Scientist: How does a nanobody grip a site where greasy helical side chains lie beside loops and charges of both signs? That is the problem posed by cytochrome b-c1 complex subunit 7, here from an arthropod.

The target sequence is: MAFRQFVQKYVATKGVKRWFFNRMAYNQYGLYRDDLFYETPEVQEAVRRLPQEIQDARVYRIQRAFQLSISQSVLPKEEWTKFEDDLSNHYLQPYIDEVKREKKEKDLWAKMH

The starting nanobody is: QVQLVETGGGLVQAGGSLRLSCVASGGDFYFFFVGWFRQAPGKERDFVAGIMIEGTLAYYQDSVKGRFTISRDNAKNTVYLQMNSLKPEDTAVYYCKAMIVDLGRGYDVREVWGRGTLVTVSS

Predicted structure:
Amino acid sequence: MAFRQFVQKYVATKGVKRWFFNRMAYNQYGLYRDDLFYETPEVQEAVRRLPQEIQDARVYRIQRAFQLSISQSVLPKEEWTKFEDDLSNHYLQPYIDEVKREKKEKDLWAKMH
Amino acid sequence: QVQLVETGGGLVQAGGSLRLSCVASGGDFYFFFVGWFRQAPGKERDFVAGIMIEGTLAYYQDSVKGRFTISRDNAKNTVYLQMNSLKPEDTAVYYCKAMIVDLGRGYDVREVWGRGTLVTVSS
């Protein structure tokens, strides 16, 4: 099945993701998708494992968004999180996946004893 | 269809205490930020206190520091504002405002306001 069909499907999928991104509001607050995870114990552990620079940047973005929310405003449009930058910066997901994998292995072990 | 409802307002004498509650219902969501605002007659709505989803950081307007405490109960989807040492100038309608993450919409944020609860502090 031709390279053209693969490219068309890939582009259409990315176009759908962009369409959804443009209908969301978190980019207006300078946030990334991975800033928005509910802080379960697994997410809290994932955050703790981040390199310090990444942790500090995350804290800054969340605190900035909080101040914007308090003042009932958003960033200037040129400062909004861009789709390509957000898509390429799923910085927390790999750590969440690893913490969940470790928990799954631990739970399986506990049931097998 | 997330709705916020404030409770706990009422009439209290100066020096007294009240605890406001902001209860959220409807939809599949969680709080990202929750703030309390107040509006006295003839004045603009002012920020009072806020709490971030990280669970540890609260921020207070200078005029209420040391007297008001914001807290969160995740199990009940509720945010509290404990107001102690109340003064007549604290008289206002108090509004709960939340930035929520709407899980039913695939990680979208929305800002939602409650209807307000009246706090009257008499001399």

Colleague: Numbering runs sequentially along each chain, without an antibody scheme. All the structures and binding changes here are computed predictions, and none is a laboratory measurement.

Scientist: What happens with serine in place of the binder's Tyr30, in CDR1, and glutamate in place of Val109, in CDR3?

Colleague: That design ranks far lower, so the starting nanobody remains the working design. Tyr30 hydrogen-bonds to the target's loop backbone, while Val109 nestles among target Ala25, Tyr26, Tyr29 and Leu36. Burying a charge there could be costly, but the variant has no reliable pose, and neither substitution can be singled out.

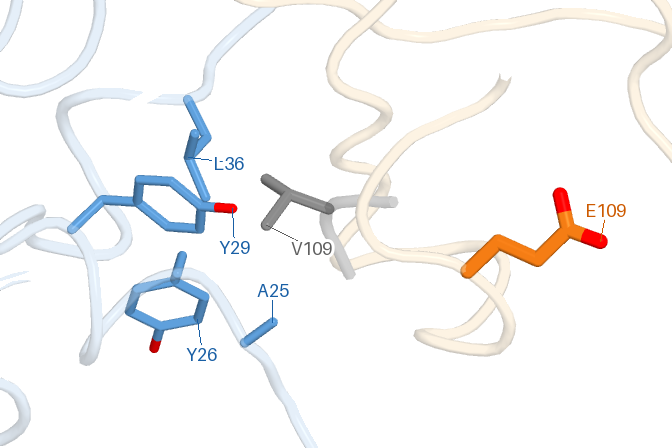
Glutamate in place of Val109, overlaid on the earlier pose near Ala25, Tyr26, Tyr29 and Leu36, with the old side chain gray, the new one orange and target residues blue. In every panel, a dashed line is a polar contact in that particular model; the text goes by what most predictions agree on, which may be fewer bonds.

Scientist: And arginine in place of Glu54, in CDR2?

Colleague: It ranks higher and becomes the working design. The glutamate forms a salt bridge with target Arg58 but sits close to target Glu39. Arginine reverses this, pairing with Glu39 while lying near Arg58, and also touches target Ile62. Relieving the repulsion from Glu39 may be what helps.

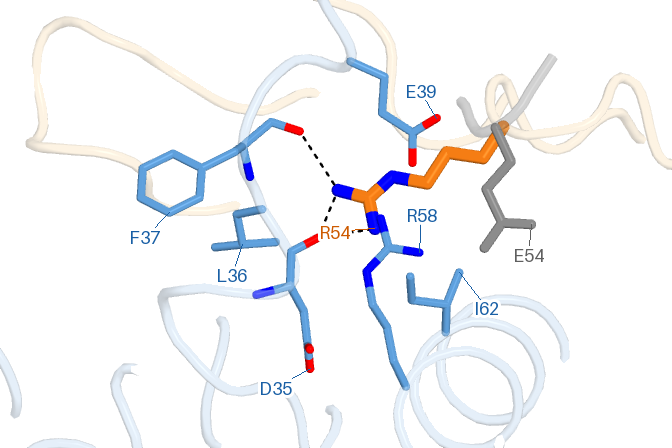
Arginine in place of Glu54, with target Glu39, Arg58 and Ile62.

Scientist: What about histidine in place of Tyr30, with isoleucine in place of Tyr107 in CDR3?

Colleague: The ranking is about the same, and neither is kept. Histidine still rests against target Tyr38 and bonds to the backbone of target Leu36, though no longer to that of Tyr38. Isoleucine retains the contact with target Phe37 and adds Leu36, so a ring seems optional there.

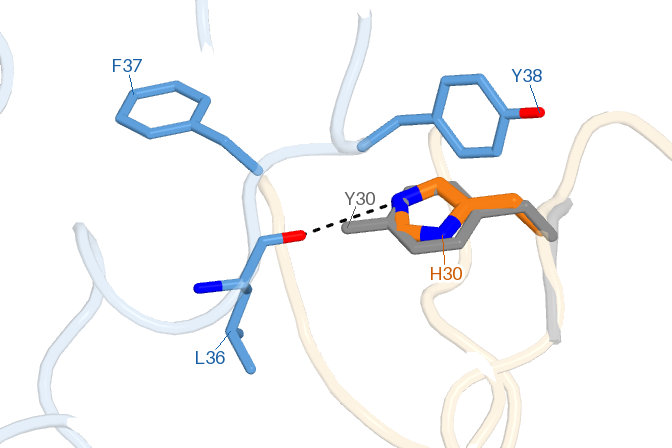
Histidine in place of Tyr30, beside target Leu36, Phe37 and Tyr38.

Scientist: Suppose CDR1 has tyrosine in place of Phe33?

Colleague: The design ranks far lower. Phenylalanine lies against Ile62, Ala65 and Phe66 on a target helix. Tyrosine keeps only Phe66 of these and touches target Ser69, while CDR3 loses contacts with target Tyr26 and Tyr29. The added hydroxyl probably fits this nonpolar patch poorly.

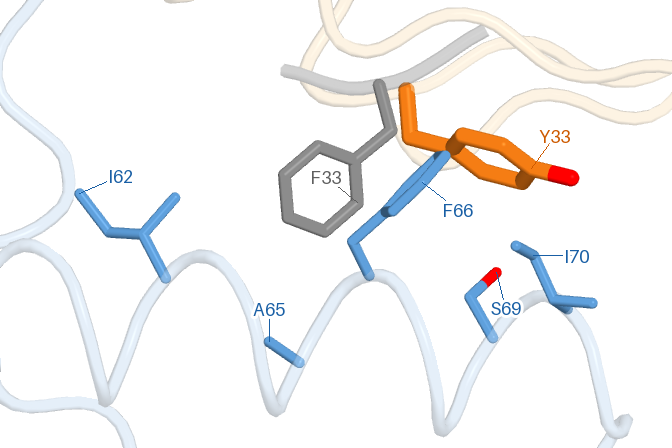
Tyrosine in place of Phe33, with target Ile62, Ala65, Phe66 and Ser69.

Scientist: How about serine in place of Tyr30 together with isoleucine in place of Phe33?

Colleague: This pair ranks far below the working design. Serine still touches target Tyr38 but makes no backbone hydrogen bonds, and isoleucine falls short of target Ile62. The binder's framework Phe37 also loses target Ile70. Either substitution could contribute.

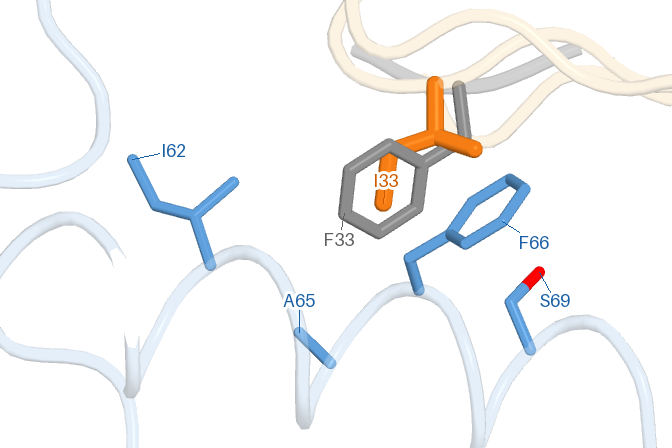
Isoleucine in place of Phe33, near target Ile62, Ala65 and Phe66.

Scientist: In CDR3, what comes of glycine in place of Met99 and glutamate in place of Asp108?

Colleague: A far lower ranking. Methionine leans on target Tyr29, whereas glycine has no side chain to offer. Aspartate bonds to the backbone of target Ala25 and Tyr26, and the longer glutamate gives up those bonds, merely touching target Met24. Both losses could matter.

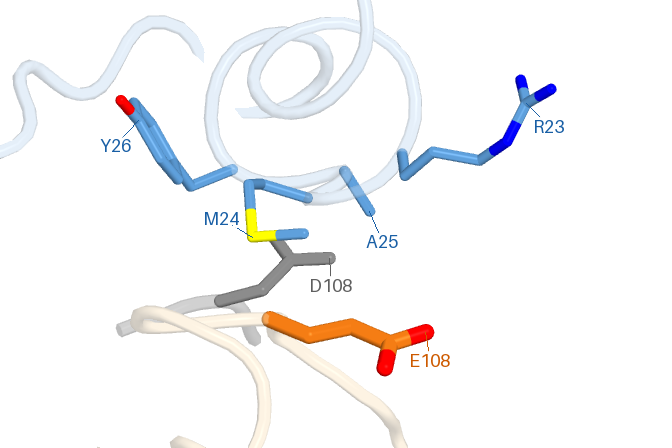
Glutamate in place of Asp108, beside target Met24, Ala25 and Tyr26.

Scientist: And leucine in place of Phe33?

Colleague: Leucine ranks lower. It preserves contact with target Ala65 and Phe66 but loses Ile62. Being hydrophobic is apparently not enough without the ring's reach and flat shape.

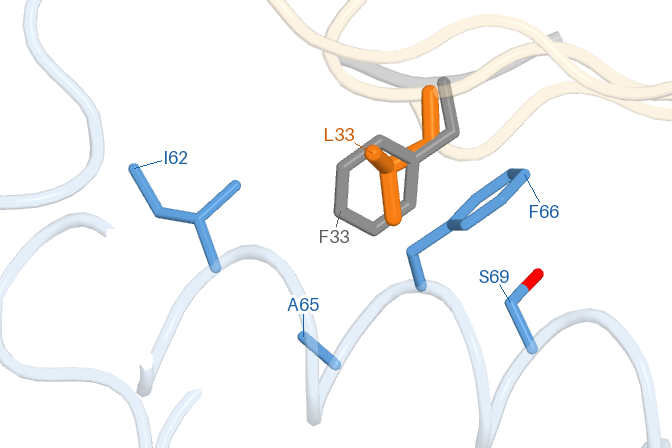
Leucine in place of Phe33, with target Ile62, Ala65 and Phe66.

Scientist: Next door in CDR1, what does isoleucine in place of Phe32 do?

Colleague: It lowers the ranking. Phenylalanine spans target Leu36 and Ile62, linking two stretches of the site, while isoleucine only grazes them. The binder's Phe33 loses Ile62 too, which suggests that the neighbouring rings support each other.

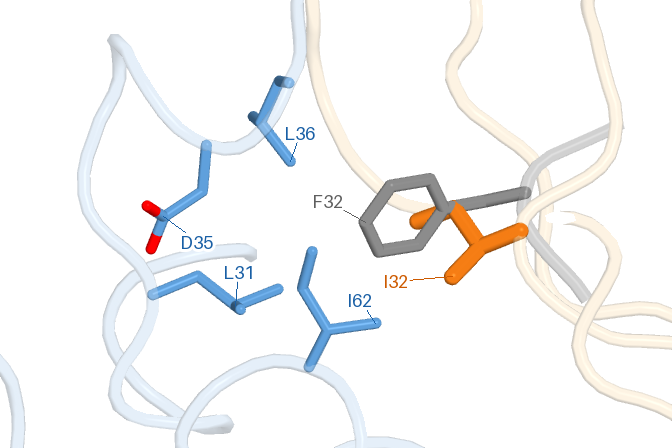
Isoleucine in place of Phe32, near target Leu36 and Ile62.

Scientist: What about valine in place of Phe33?

Colleague: That ranks lower than the working design. Valine reaches only target Phe66, giving up Ile62 and Ala65, and is presumably too small to cover the patch.

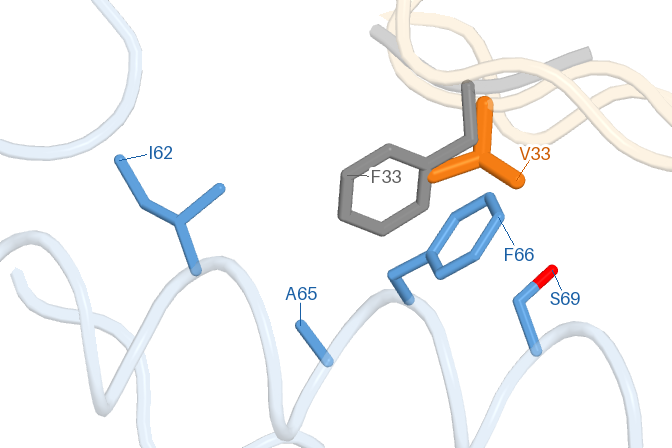
Valine in place of Phe33, near target Ile62, Ala65 and Phe66.

Scientist: Take valine in place of Tyr30, plus glutamate in place of Arg105 in CDR3. How does that fare?

Colleague: It ranks about level and is not carried forward. Valine keeps touching target Tyr38 without the backbone bonds. Arg105 only brushes target Arg23 and Met24, and glutamate makes no lasting contact, so both positions seem peripheral.

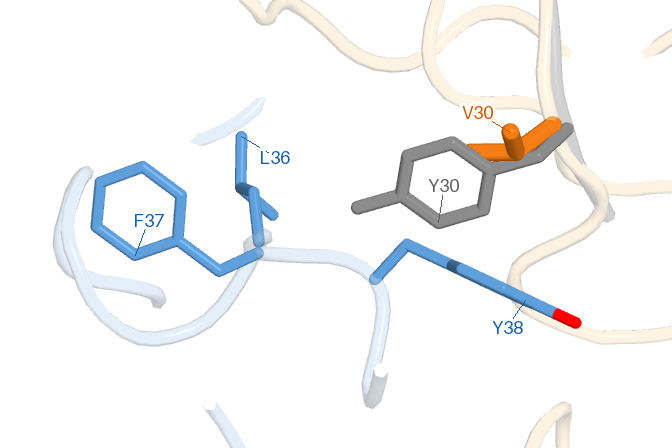
Valine in place of Tyr30, beside target Leu36, Phe37 and Tyr38.

Scientist: And valine in place of Arg54?

Colleague: There is little change in rank, so arginine stays. Valine still touches target Glu39 and Ile62, with neither the salt bridge nor the repulsion from target Arg58. This suggests that the earlier gain owes more to removing glutamate than to adding a positive charge.

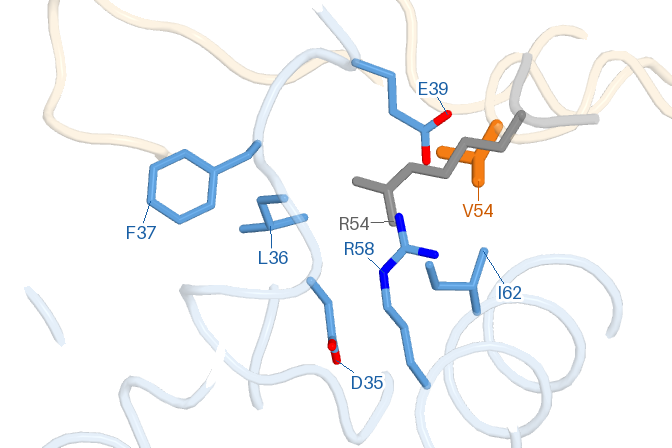
Valine in place of Arg54, with target Glu39, Arg58 and Ile62.

Scientist: What if tyrosine in place of Phe33 comes with leucine in place of Gly50, in CDR2?

Colleague: Together they rank far lower. Leucine makes fuller contact with target Phe66 than glycine does, but tyrosine leaves the nonpolar patch and hydrogen-bonds to target Ser69. The binder's Asp108 also loses its bond to target Tyr26. Tyrosine alone already ranks far lower, so leucine's own effect is unclear.

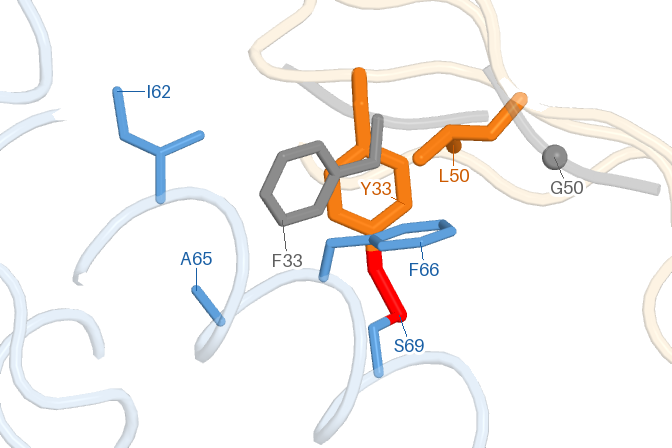
Tyrosine in place of Phe33 and leucine in place of Gly50, with target Ile62, Ala65, Phe66 and Ser69.

Scientist: How does asparagine in place of Tyr30 compare?

Colleague: It ranks much the same, and the working design is unchanged. Asparagine touches target Tyr38 but drops the bonds to the loop backbone. As this substitution comes alone, it is good evidence that those bonds add little to predicted binding.

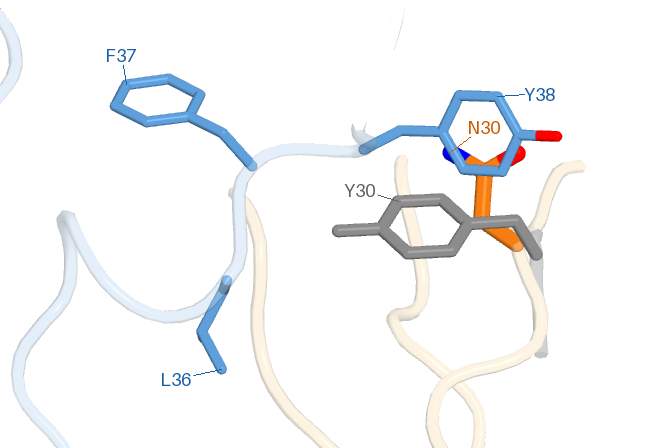
Asparagine in place of Tyr30, beside target Leu36, Phe37 and Tyr38.

Scientist: And tryptophan in place of Tyr30, with valine in place of Phe33?

Colleague: The combination ranks lower. Tryptophan spreads over target Leu36, Phe37 and Tyr38 and keeps the Leu36 backbone bond, while valine again reaches only target Phe66. The result resembles valine alone, so the extra loop contact does not appear to compensate.

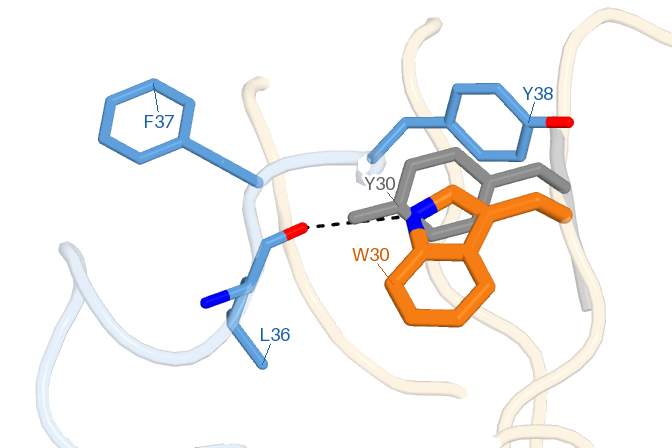
Tryptophan in place of Tyr30, with target Leu36, Phe37 and Tyr38.

Scientist: In CDR2, what about isoleucine in place of Leu57 and lysine in place of Tyr59?

Colleague: This design ranks higher, and both substitutions join Arg54 in the working design. Like leucine, isoleucine only skims the target helix. Lysine keeps tyrosine's contact with target Phe66, adds Ile70 and hydrogen-bonds to Gln67. Its hydrocarbon stem and polar tip plausibly suit this mixed surface, although neither substitution is seen alone.

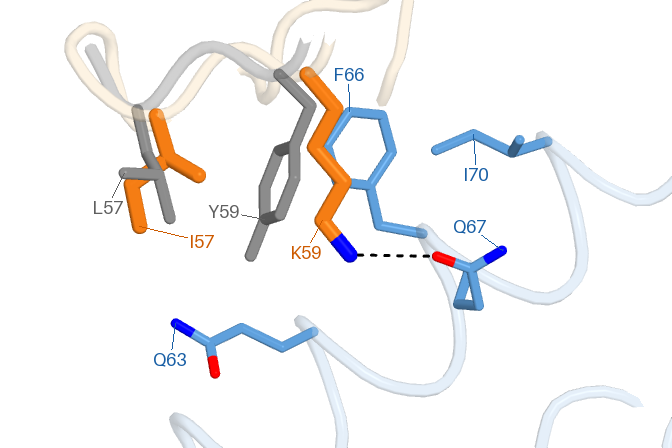
Isoleucine in place of Leu57 and lysine in place of Tyr59, with target Gln63, Phe66, Gln67 and Ile70.

Scientist: What follows from glutamine in place of Met99?

Colleague: The ranking falls far lower. Glutamine trades methionine's nonpolar contact with target Tyr29 for a hydrogen bond and touches target Ser69. Nearby, the binder's Asp108 loses its bond to target Tyr26, and Val109 loses target Ala25. A polar amide here seems to unsettle the fit of CDR3.

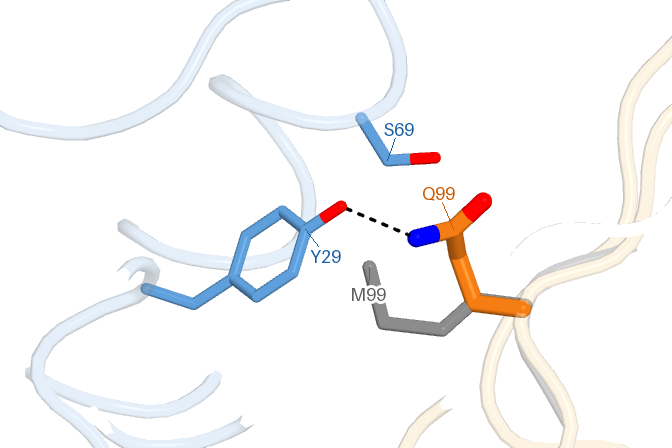
Glutamine in place of Met99, with target Tyr29 and Ser69.

Scientist: And tryptophan in place of Phe33, with isoleucine in place of Tyr107?

Colleague: That pair ranks lower. Tryptophan gains target Ile70 and a hydrogen bond to Ser69 but abandons Ile62 and Ala65. Isoleucine keeps target Leu36 and Phe37 and adds Arg33. Since isoleucine is tolerated in an earlier pairing, the bulky indole is the likelier cause.

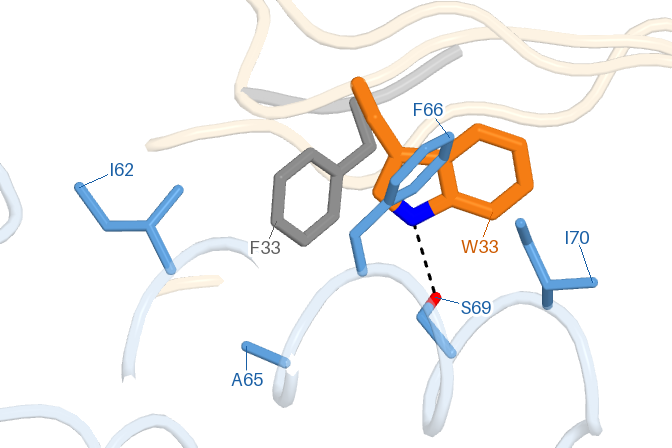
Tryptophan in place of Phe33, with target Ile62, Ala65, Phe66, Ser69 and Ile70.

Scientist: What about tyrosine in place of Phe32 and isoleucine in place of Val109?

Colleague: The rank hardly moves, and neither is adopted. Tyrosine keeps target Leu36, loses Ile62 and bonds to the backbone of target Asp35. Isoleucine stays against target Ala25, Tyr26 and Tyr29 but loses Leu36, and the binder's Glu111 loses its bond to target Ser69. Gains and losses may roughly cancel.

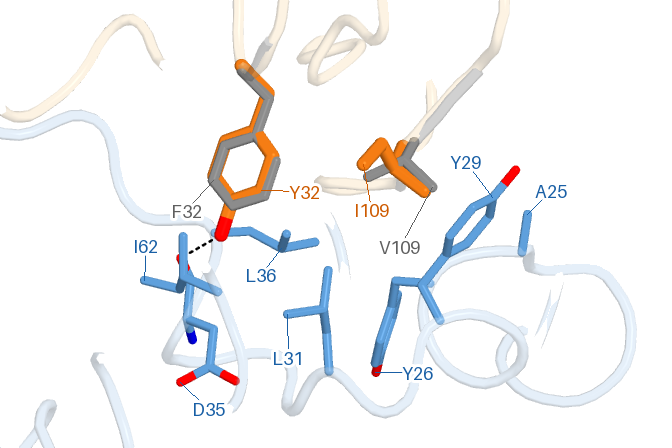
Tyrosine in place of Phe32 and isoleucine in place of Val109, with target Ala25, Tyr26, Tyr29, Asp35, Leu36 and Ile62.

Scientist: Which design comes out best overall?

Colleague: The one carrying Arg54, Ile57 and Lys59. It ranks far higher than the start, and its interface is predicted with confidence.

Its sequence is: QVQLVETGGGLVQAGGSLRLSCVASGGDFYFFFVGWFRQAPGKERDFVAGIMIRGTIAKYQDSVKGRFTISRDNAKNTVYLQMNSLKPEDTAVYYCKAMIVDLGRGYDVREVWGRGTLVTVSS

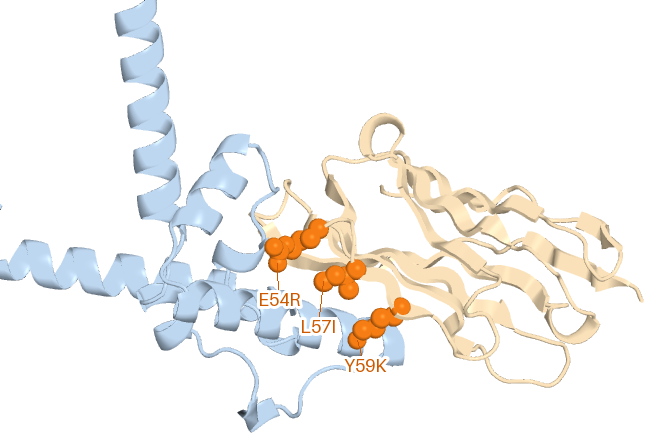
The whole final complex, with the target pale blue, the binder pale orange and side chains that differ from the start as orange spheres.

Scientist: So what does this target want from a binder?

Colleague: The predictions favor a closely fitted nonpolar core. Binder position 33 prefers phenylalanine against target Ile62, Ala65 and Phe66, and position 32 an aromatic ring against target Leu36. In CDR3, they favor methionine at 99 beside target Tyr29. They are also consistent with a branched hydrophobe at 109 and a short aspartate at 108 to bond with the target backbone, though both are changed only in pairs.

Around that core, they favor arginine or valine over glutamate at 54, and lysine at 59 together with isoleucine at 57. Position 30 accepts several side chains, though both designs with serine there rank far lower, and 105 and 107 appear tolerant. The things to avoid are shrinking either CDR1 phenylalanine, enlarging Phe33, and trading core nonpolar contacts at 33 or 99 for a hydrogen bond.